The starting design is an 85-residue minibinder that lays its third and fourth helices and its C-terminal tail against a bacterial NIPSNAP protein, shown here as what may be a single domain. All structures and binding outcomes below come from computed models of the complex, and none is measured.

Target sequence: MIIEQRTYDFHPGAIPKFFNIYEETGARELQMRILGNLVGYYMTELGPLNQTVHLWGYASLDDRAARRTALMQEDVWRGFLGQILPLLQRQESKILLPQPFSPIPGKQ

Starting binder sequence: GKELLEYVQRQVEGQDNFSRRELRDLEEAIIEILEDKSDEFTESEKKDLEFYLAVVRYMIRQHELDGGDDDDEPLSISFKDVVDF

Computed backbone of the complex, before any changes:
């Protein structure tokens, strides 16, 4: 199992707009269904402001690639991206390896 | 209609890097298509063009943050990097 951590930097004031679009387009439900394992989704309270941080579990990098390719086939997802990209300053992703003492991620 | 959308798709999706000049040329072309030829597209096709415009604009902002002063210097940012959301 691998974990992908995604960090999105938003323009000031944009996070509430992002969450409204995420819900109202159906993109949140679609993304959770196709990617299959949302581990956690967070917003910064202190530190670098205007960020969301979210973690997704995958069986492998190949599983990640297949699921993200399937997501990009969806008109709802493409329409969602078109609406939220103007709200983003940056996005960052990194792949993490769960440690043996970490709680079992996802599907809880 | 459809031929212009497919052209835009190939230009945006088909490269692994872009110069700032290339991105501004793409932005201008998509804007002109949306403004001058909108009657040639379905609503679904217009949404696809707006999606590609948003992608190109995002790439321009990344280039301005990271790319320095040379408009012809390519920055390694691809369509897949942007939409891997």
């Amino acid at each position: 199992m691998i974990i992908e951590q995604r960090t999105y930097d938003f323009h000031p004031g944009a996070i509430p707009k992002f969450f409204n679009i995420y819900e109202e387009t159906g993109a949140r439900e679609l993304q959770m269904r196709i990617l299959g394992n949302l581990v956690g989704y967070y917003m910064t309270e202190l530190g670098p402001l205007n960020q969301t941080v979210h973690l997704w579990g995958y069986a492998s990098l190949d599983d990640r690639a297949a699921r993200r390719t399937a997501l990009m086939q969806e008109d709802v997802w493409r329409g969602f991206l078109g609406q939220i990209l103007p709200l983003l300053q940056r996005q960052e992703s990194k792949i993490l390896l769960p440690q043996p003492f970490s709680p079992i991620p996802g599907k809880q | 209609g459809k031929e212009l959308l497919e052209y835009v798709q190939r230009q945006v999706e088909g490269q692994d890097n872009f110069s700032r000049r290339e991105l501004r040329d793409l932005e201008e072309a998509i804007i002109e298509i949306l403004e001058d030829k909108s009657d040639e597209f379905t609503e679904s096709e217009k949404k696809d063009l707006e999606f590609y415009l948003a992608v190109v604009r995002y790439m321009i902002r990344q280039h301005e943050l990271d790319g320095g002063d040379d408009d012809d210097e390519p920055l390694s940012i691809s369509f897949k990097d942007v939409v891997d959301f």

Along binder helix 3, Phe51, Ala54 and Tyr58 cover the target surface from Arg78 to Leu88. Binder Arg61 and Gln62 hydrogen-bond to the target backbone, and Asp66 pairs with target Arg90. Helix 4 sets Phe79, Val82 and Val83 against a patch formed by target Met72, Leu81 and Leu85. In the tail, Asp84 forms salt bridges with target Arg6, Arg64 and Arg68, while Phe85 sits in a pocket lined by target Tyr8, Phe18, Trp77, Phe80, Leu81, Ile84 and Leu88. Each round is compared with the working design, the best so far.

Round 1 combines Phe51Gln, Gln62Glu and Phe85His, and predicted binding goes down sharply. The model cannot place the variant reliably. Polar groups replace rings that both touched target Leu81, so lost hydrophobic packing is a plausible cause, though no single swap can be blamed. The starting design stays.

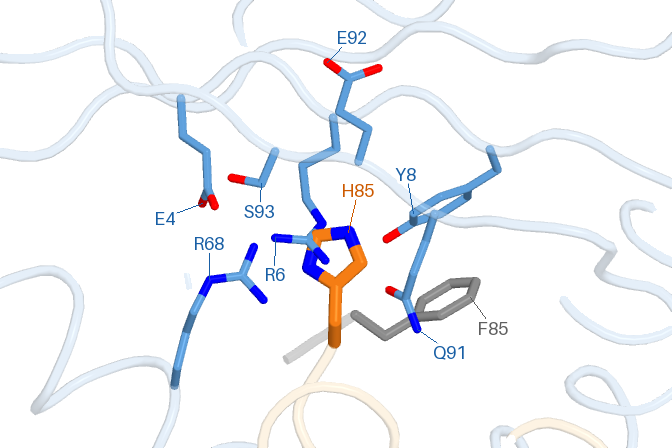
Phe85His, overlaid on the earlier pose, with the old side chain in gray, the new in orange and target residues including Arg6, Tyr8 and Arg68 in blue. In every panel, a dashed line is a polar contact in that particular model; the text follows the consensus of the predictions, so the two can differ.

Round 2 tries Tyr58Met, which seems to hurt modeled binding. The tyrosine lay against target Leu85 and Leu88 and hydrogen-bonded to the backbone of target Gln91. With methionine no dependable pose emerges, so it is unclear which of these interactions is missed. The swap is dropped.

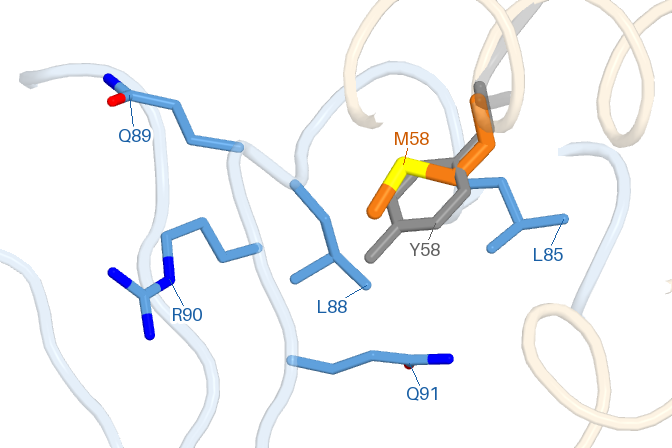
Tyr58Met beside target Leu85, Leu88 and Gln91.

Round 3 evaluates Leu65Gln, and the prediction is neutral. Either side chain at this helix 3 position only grazes target Gln89, so there is probably little packing to lose. Leucine stays.

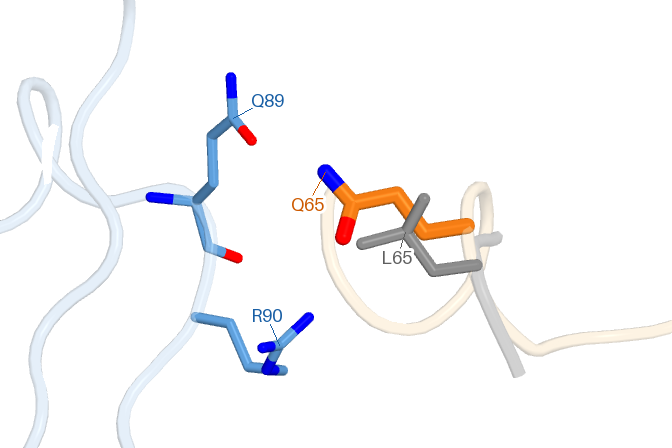
Leu65Gln near target Gln89 and Arg90.

With Val83Thr in round 4, the binder is predicted to hold the target about as tightly. Threonine shares valine's branched shape and keeps its contacts with target Met72 and Leu81, although binder Ala54 loses touch with target Leu85. Similar shape may explain the tolerance. The swap is not kept.

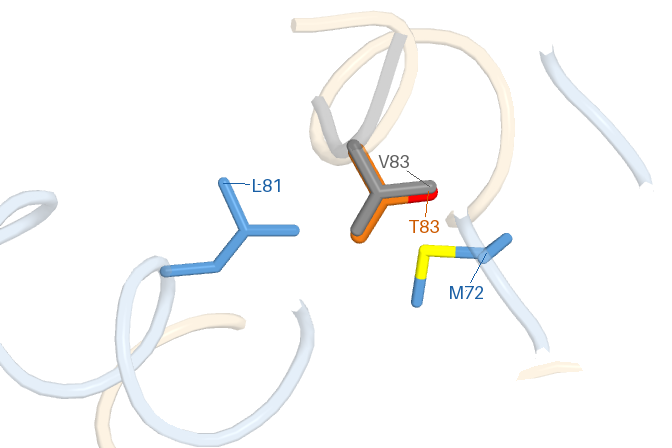
Val83Thr with target Met72 and Leu81.

The Asp84Tyr swap of round 5 is neutral for predicted affinity. The salt bridges to the target's arginines disappear, but so does a close approach to the like-charged target Glu4. Tyrosine instead rests on target Arg68 and hydrogen-bonds to Thr69, keeping the backbone bond to Arg6. The gains and losses appear to cancel, and aspartate stays.

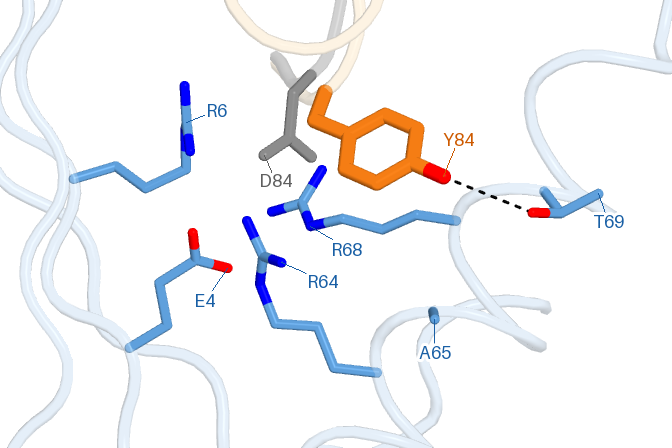
Asp84Tyr among target Glu4, Arg6, Arg64, Arg68 and Thr69.

Round 6 brings Asp66Gln, Val82Tyr and Val83Phe, and computed binding goes down. Position 66 gives up its salt bridge to target Arg90. Tyr82 loses valine's contact with target Leu85, which Phe83 takes up at the expense of target Met72 and Leu81. Binder Phe85 also parts from target Phe18 and Phe80, suggesting that a bulkier helix 4 shifts the tail. All three swaps are discarded.

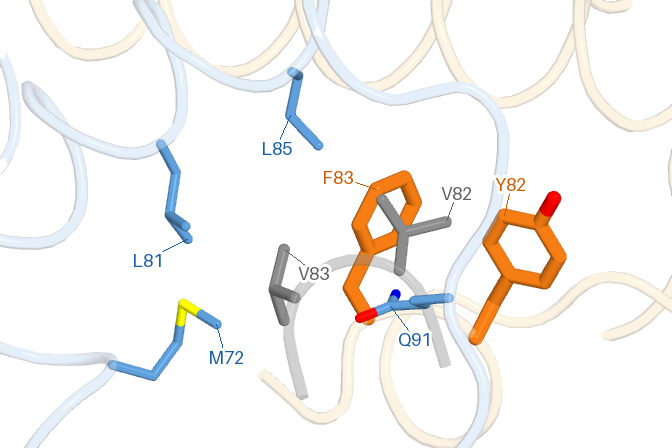
Val83Phe and Val82Tyr with target Met72, Leu81, Leu85 and Gln91.

Round 7 tries Tyr58Gln, Asp66Ser and Asp84Glu, which together seem to hurt predicted binding badly. The set removes the ring over target Leu85 and Leu88, removes the charge facing target Arg90, and lengthens the acid among the target's arginines. Without a trustworthy pose, the contacts cannot explain the loss. None is kept.

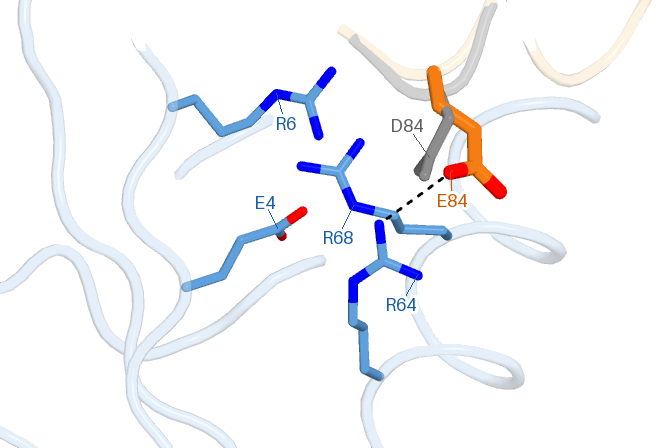
Asp84Glu with target Glu4, Arg6, Arg64 and Arg68.

Round 8 evaluates Tyr58Ser, Gln62Asp and Phe85Leu, and the computed verdict is neutral. Ser58 hardly reaches target Leu85, and Asp62 loses the bond to target Gln89. The binder's new terminal leucine still meets target Tyr8, Leu81 and Leu88, and binder Asp81 gains a backbone hydrogen bond to target Gln91. An aliphatic group can apparently serve in the pocket, but the contacts do not explain why serine at 58 is tolerated here when methionine alone is not. The working design is unchanged.

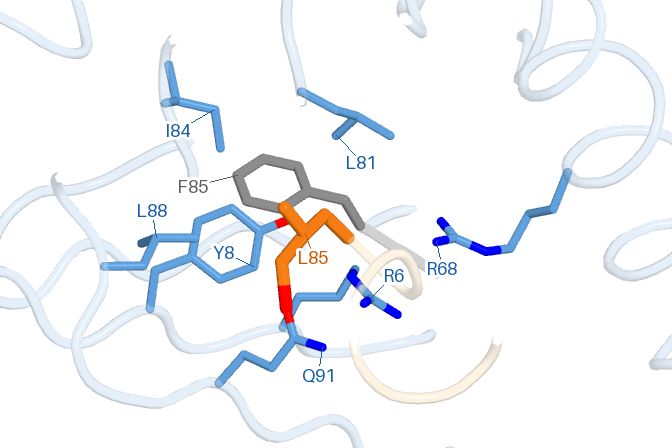
Phe85Leu with target Tyr8, Leu81, Leu88 and Gln91.

With Val55Phe, Tyr58Asn and Asp66Trp in round 9, the binder is expected to bind far less tightly. Val55 only brushed target Leu85, which Tyr58 covered, and Asp66 paired with target Arg90. Redistributing bulk along helix 3 may spoil its fit, but the model offers no reliable arrangement to check. The set is dropped.

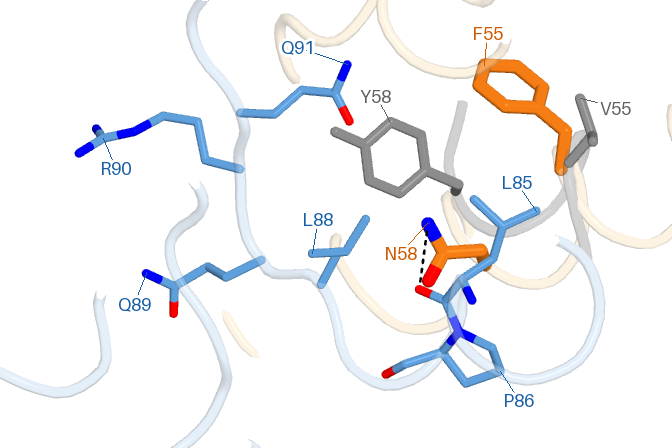
Tyr58Asn and Val55Phe near target Leu85, Pro86 and Leu88.

The Tyr58Leu, Asp81Val and Phe85Ser swaps of round 10 greatly reduce predicted affinity. Binder Asp81 made only glancing contact with target Gln91, so the loss of both rings around target Leu88 is the likelier cause. The variant's placement is too uncertain to confirm this, and the starting design remains.

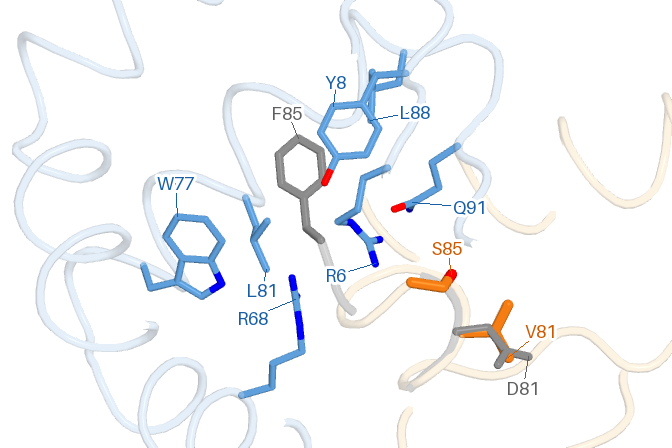
Phe85Ser and Asp81Val, overlaid on the earlier pose, with target Tyr8, Trp77, Leu88 and Gln91.

Round 11 makes the single swap Lys47Ile, and predicted binding goes up. The lysine, early in helix 3, had no lasting partner, while isoleucine lightly touches target Asp75 and Gly79. Binder Ser44 gains a hydrogen bond to target Asp75, and Phe85 picks up target Gln91. Since the direct contact is so light, the benefit may come from better seating of the helix. This variant becomes the working design.

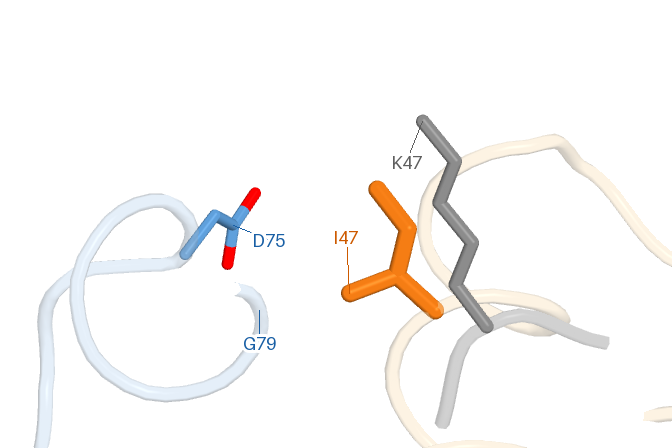
Lys47Ile beside target Asp75 and Gly79.

Round 12 tries Ser44Lys, Phe51Leu and Arg57Gln, which seem to help modeled binding. Where serine offered a hydrogen bond, Lys44 lies along target Asp75 and forms a salt bridge with it. Leu51 keeps phenylalanine's contacts with target Arg78 and Leu81, and binder Ile47 now settles against that arginine too. Position 57 has no steady partner before or after. The new charge pair is an attractive explanation, though it is not tested alone. All three swaps are carried forward.

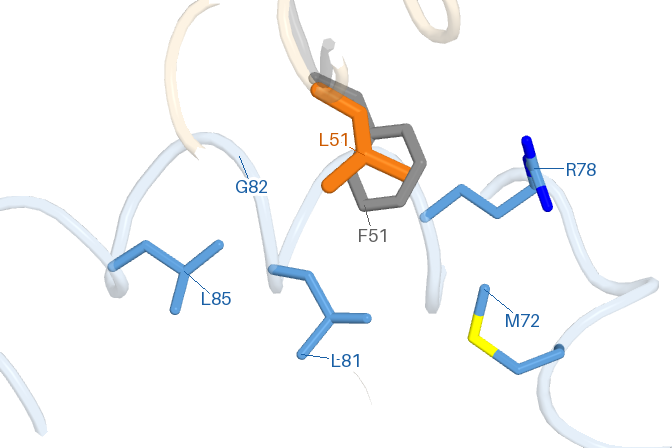
Phe51Leu with target Arg78, Leu81 and Gly82.

Round 13 evaluates Asp36Asn, and the predicted effect is neutral. Neither residue at this helix 2 position engages the target, which probably explains why removing the charge matters little. Aspartate stays.

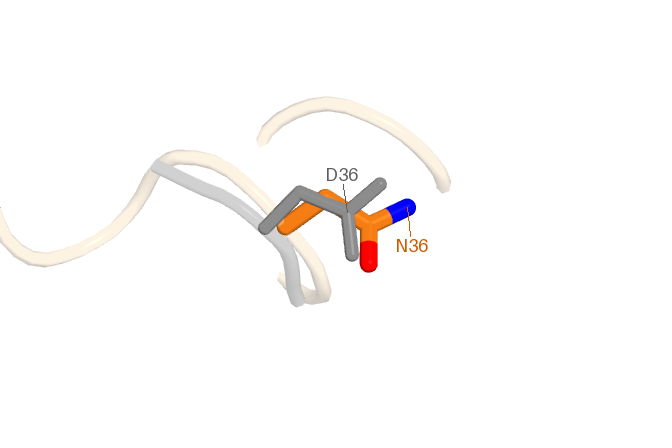
Asp36Asn, with no target residue near enough to draw.

With Lys44Arg, Val82Asn and Asp84Gln in round 14, the modeled binder appears to bind much less tightly. Arg44 preserves the salt bridge to target Asp75. Asn82, however, loses valine's packing against target Leu85, and Gln84 trades salt bridges with target Arg64 and Arg68 for a hydrogen bond to Arg64. Binder Phe85 also loses target Phe18. Round 5 tolerates an uncharged residue at 84, so lost charge alone is an incomplete explanation, and lost packing may contribute. The set is discarded.

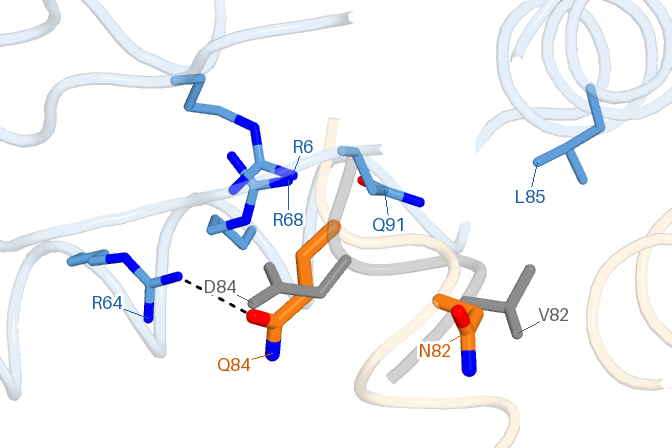
Asp84Gln and Val82Asn with target Arg6, Arg64, Arg68 and Leu85.

The Glu13Asn, Ala54Val and Phe85Gln swaps of round 15 strongly reduce computed affinity. Position 13, in helix 1, loses a faint contact with target Arg78, while Val54 keeps alanine's contacts and adds target Pro86. Gln85 leaves the hydrophobic pocket and takes over the backbone bond to target Arg6 from binder Asp84, which also loses its bridge to target Arg64. The rearranged tail may be part of the cost, as may the added bulk at 54. None is kept.

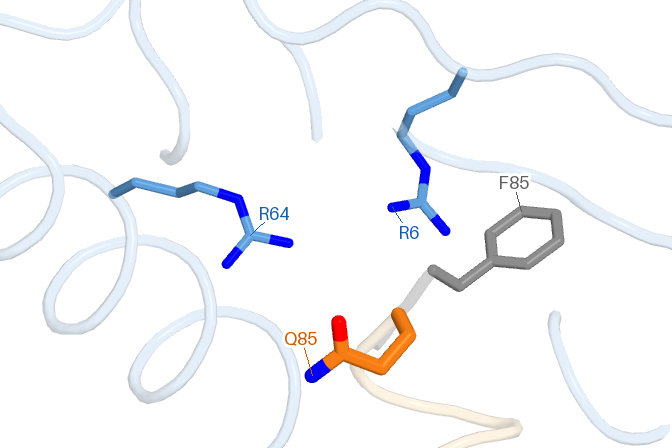
Phe85Gln near target Arg6 and Arg64, with the old binder overlaid on the new pose.

Round 16 introduces Asp81Gln, and predicted binding stays put. Both side chains merely skim target Gln91 from helix 4, suggesting that charge here contributes little. The working design keeps aspartate.

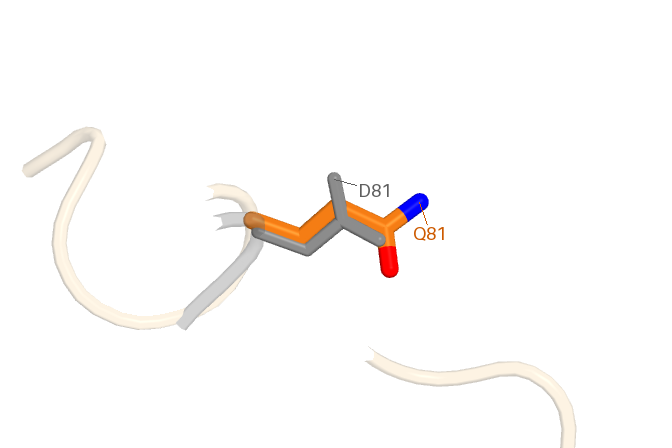
Asp81Gln, with no target residue within drawing range.

Round 17 tries Gln15Arg, Ser19Thr and Ala29Leu, which seem neutral for modeled binding. Loop positions 15 and 19 and helix 2 position 29 make no persistent target contact in either form. A salt bridge appears between binder Glu13 and target Arg78 without evident benefit, and the swaps are set aside.

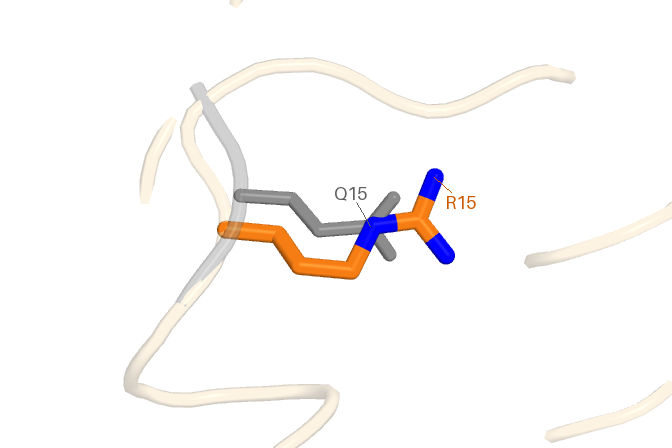
Gln15Arg, with no target residue close enough to show.

Round 18 evaluates Arg61Trp, Gln62Tyr and Phe85Asp, and the prediction is neutral. Trp61 exchanges arginine's bonds to the backbone of target Leu85 and Leu88 for packing against target His11 and Gln89, plus a bond to the Gln89 backbone that position 62 no longer makes. Asp85 abandons the pocket and forms a backbone hydrogen bond with target Arg6. The tryptophan may compensate, or an acid may suit the nearby target arginines, but these possibilities cannot be separated. The working design is retained.

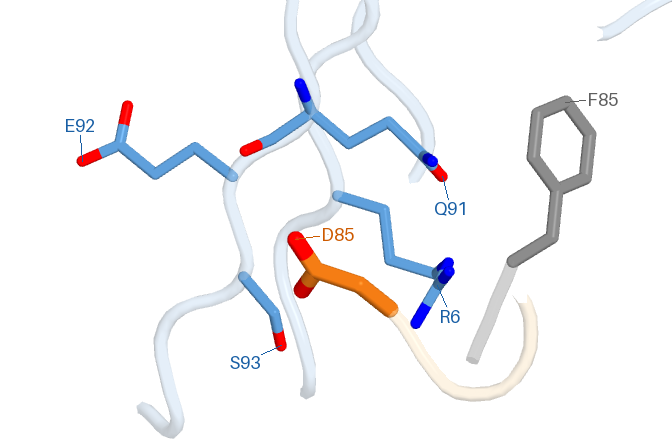
Phe85Asp near target Arg6, Gln91, Glu92 and Ser93, with the old binder overlaid on the new pose.

With Ile47Pro, Arg61Ala and Phe85Pro in round 19, the binder is predicted to bind less tightly. Pro47 loses the packing against target Arg78 and may strain helix 3. Ala61 cannot make arginine's hydrogen bonds, and Pro85 rests against target Arg6 and Gln91 instead of filling the pocket. New contacts from binder Leu51 to target Gly82 and from binder Tyr52 to target Arg78 apparently do not make up the difference. The set is dropped.

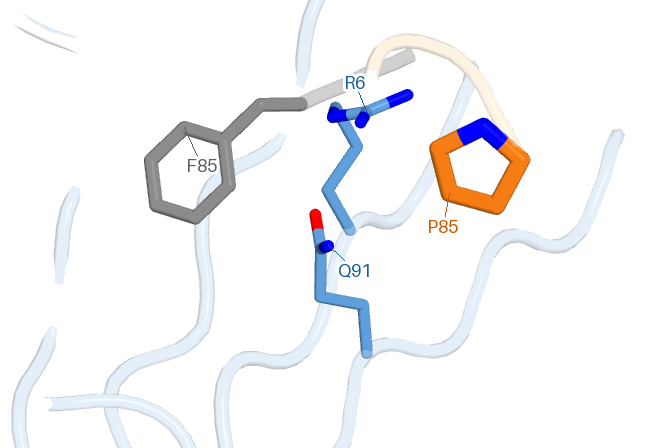
Phe85Pro near target Arg6 and Gln91, with the old binder overlaid on the new pose.

The best design overall is that of round 12, carrying Ser44Lys, Lys47Ile, Phe51Leu and Arg57Gln. Its predicted binding is far better than that of the starting design, and its interface is modeled with confidence.

Final binder sequence: GKELLEYVQRQVEGQDNFSRRELRDLEEAIIEILEDKSDEFTEKEKIDLELYLAVVQYMIRQHELDGGDDDDEPLSISFKDVVDF

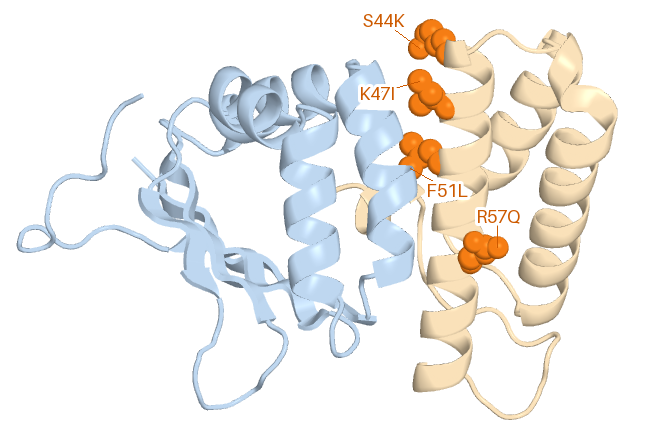
The final complex, with the target in pale blue, the binder in pale orange and side chains that differ from the start as orange spheres.

Against this target, the predictions favor a helix that combines complementary charges with nonpolar packing. Both improvements involve the early part of binder helix 3. There a positive residue at 44 pairs with target Asp75, Asp48 pairs with target Arg78, and aliphatic residues at 47 and 51 lie against that same arginine. Farther along, a small Ala54 fits over target Gly82 and Leu85, Tyr58 covers target Leu85 and Leu88, and hydrogen-bond donors at 61 and 62 reach the target backbone. Tyrosine is the best-supported choice at 58, although one combination tolerates serine.

At the C-terminus, the models favor Phe79 against target Met72 and compact, branched residues at 82 and 83. Position 84 takes aspartate or tyrosine beside the target's arginines, and phenylalanine or leucine at 85 occupies the hydrophobic pocket. Sets that put a polar residue at 85 fare far worse, except the one combining Asp85 with Trp61 and Tyr62. The predictions also discourage methionine at 58 and, on the evidence of combined swaps only, large rings at 82 and 83, asparagine at 82 with glutamine at 84, and prolines at the interface. Swaps confined to positions away from the target offer no predicted gain.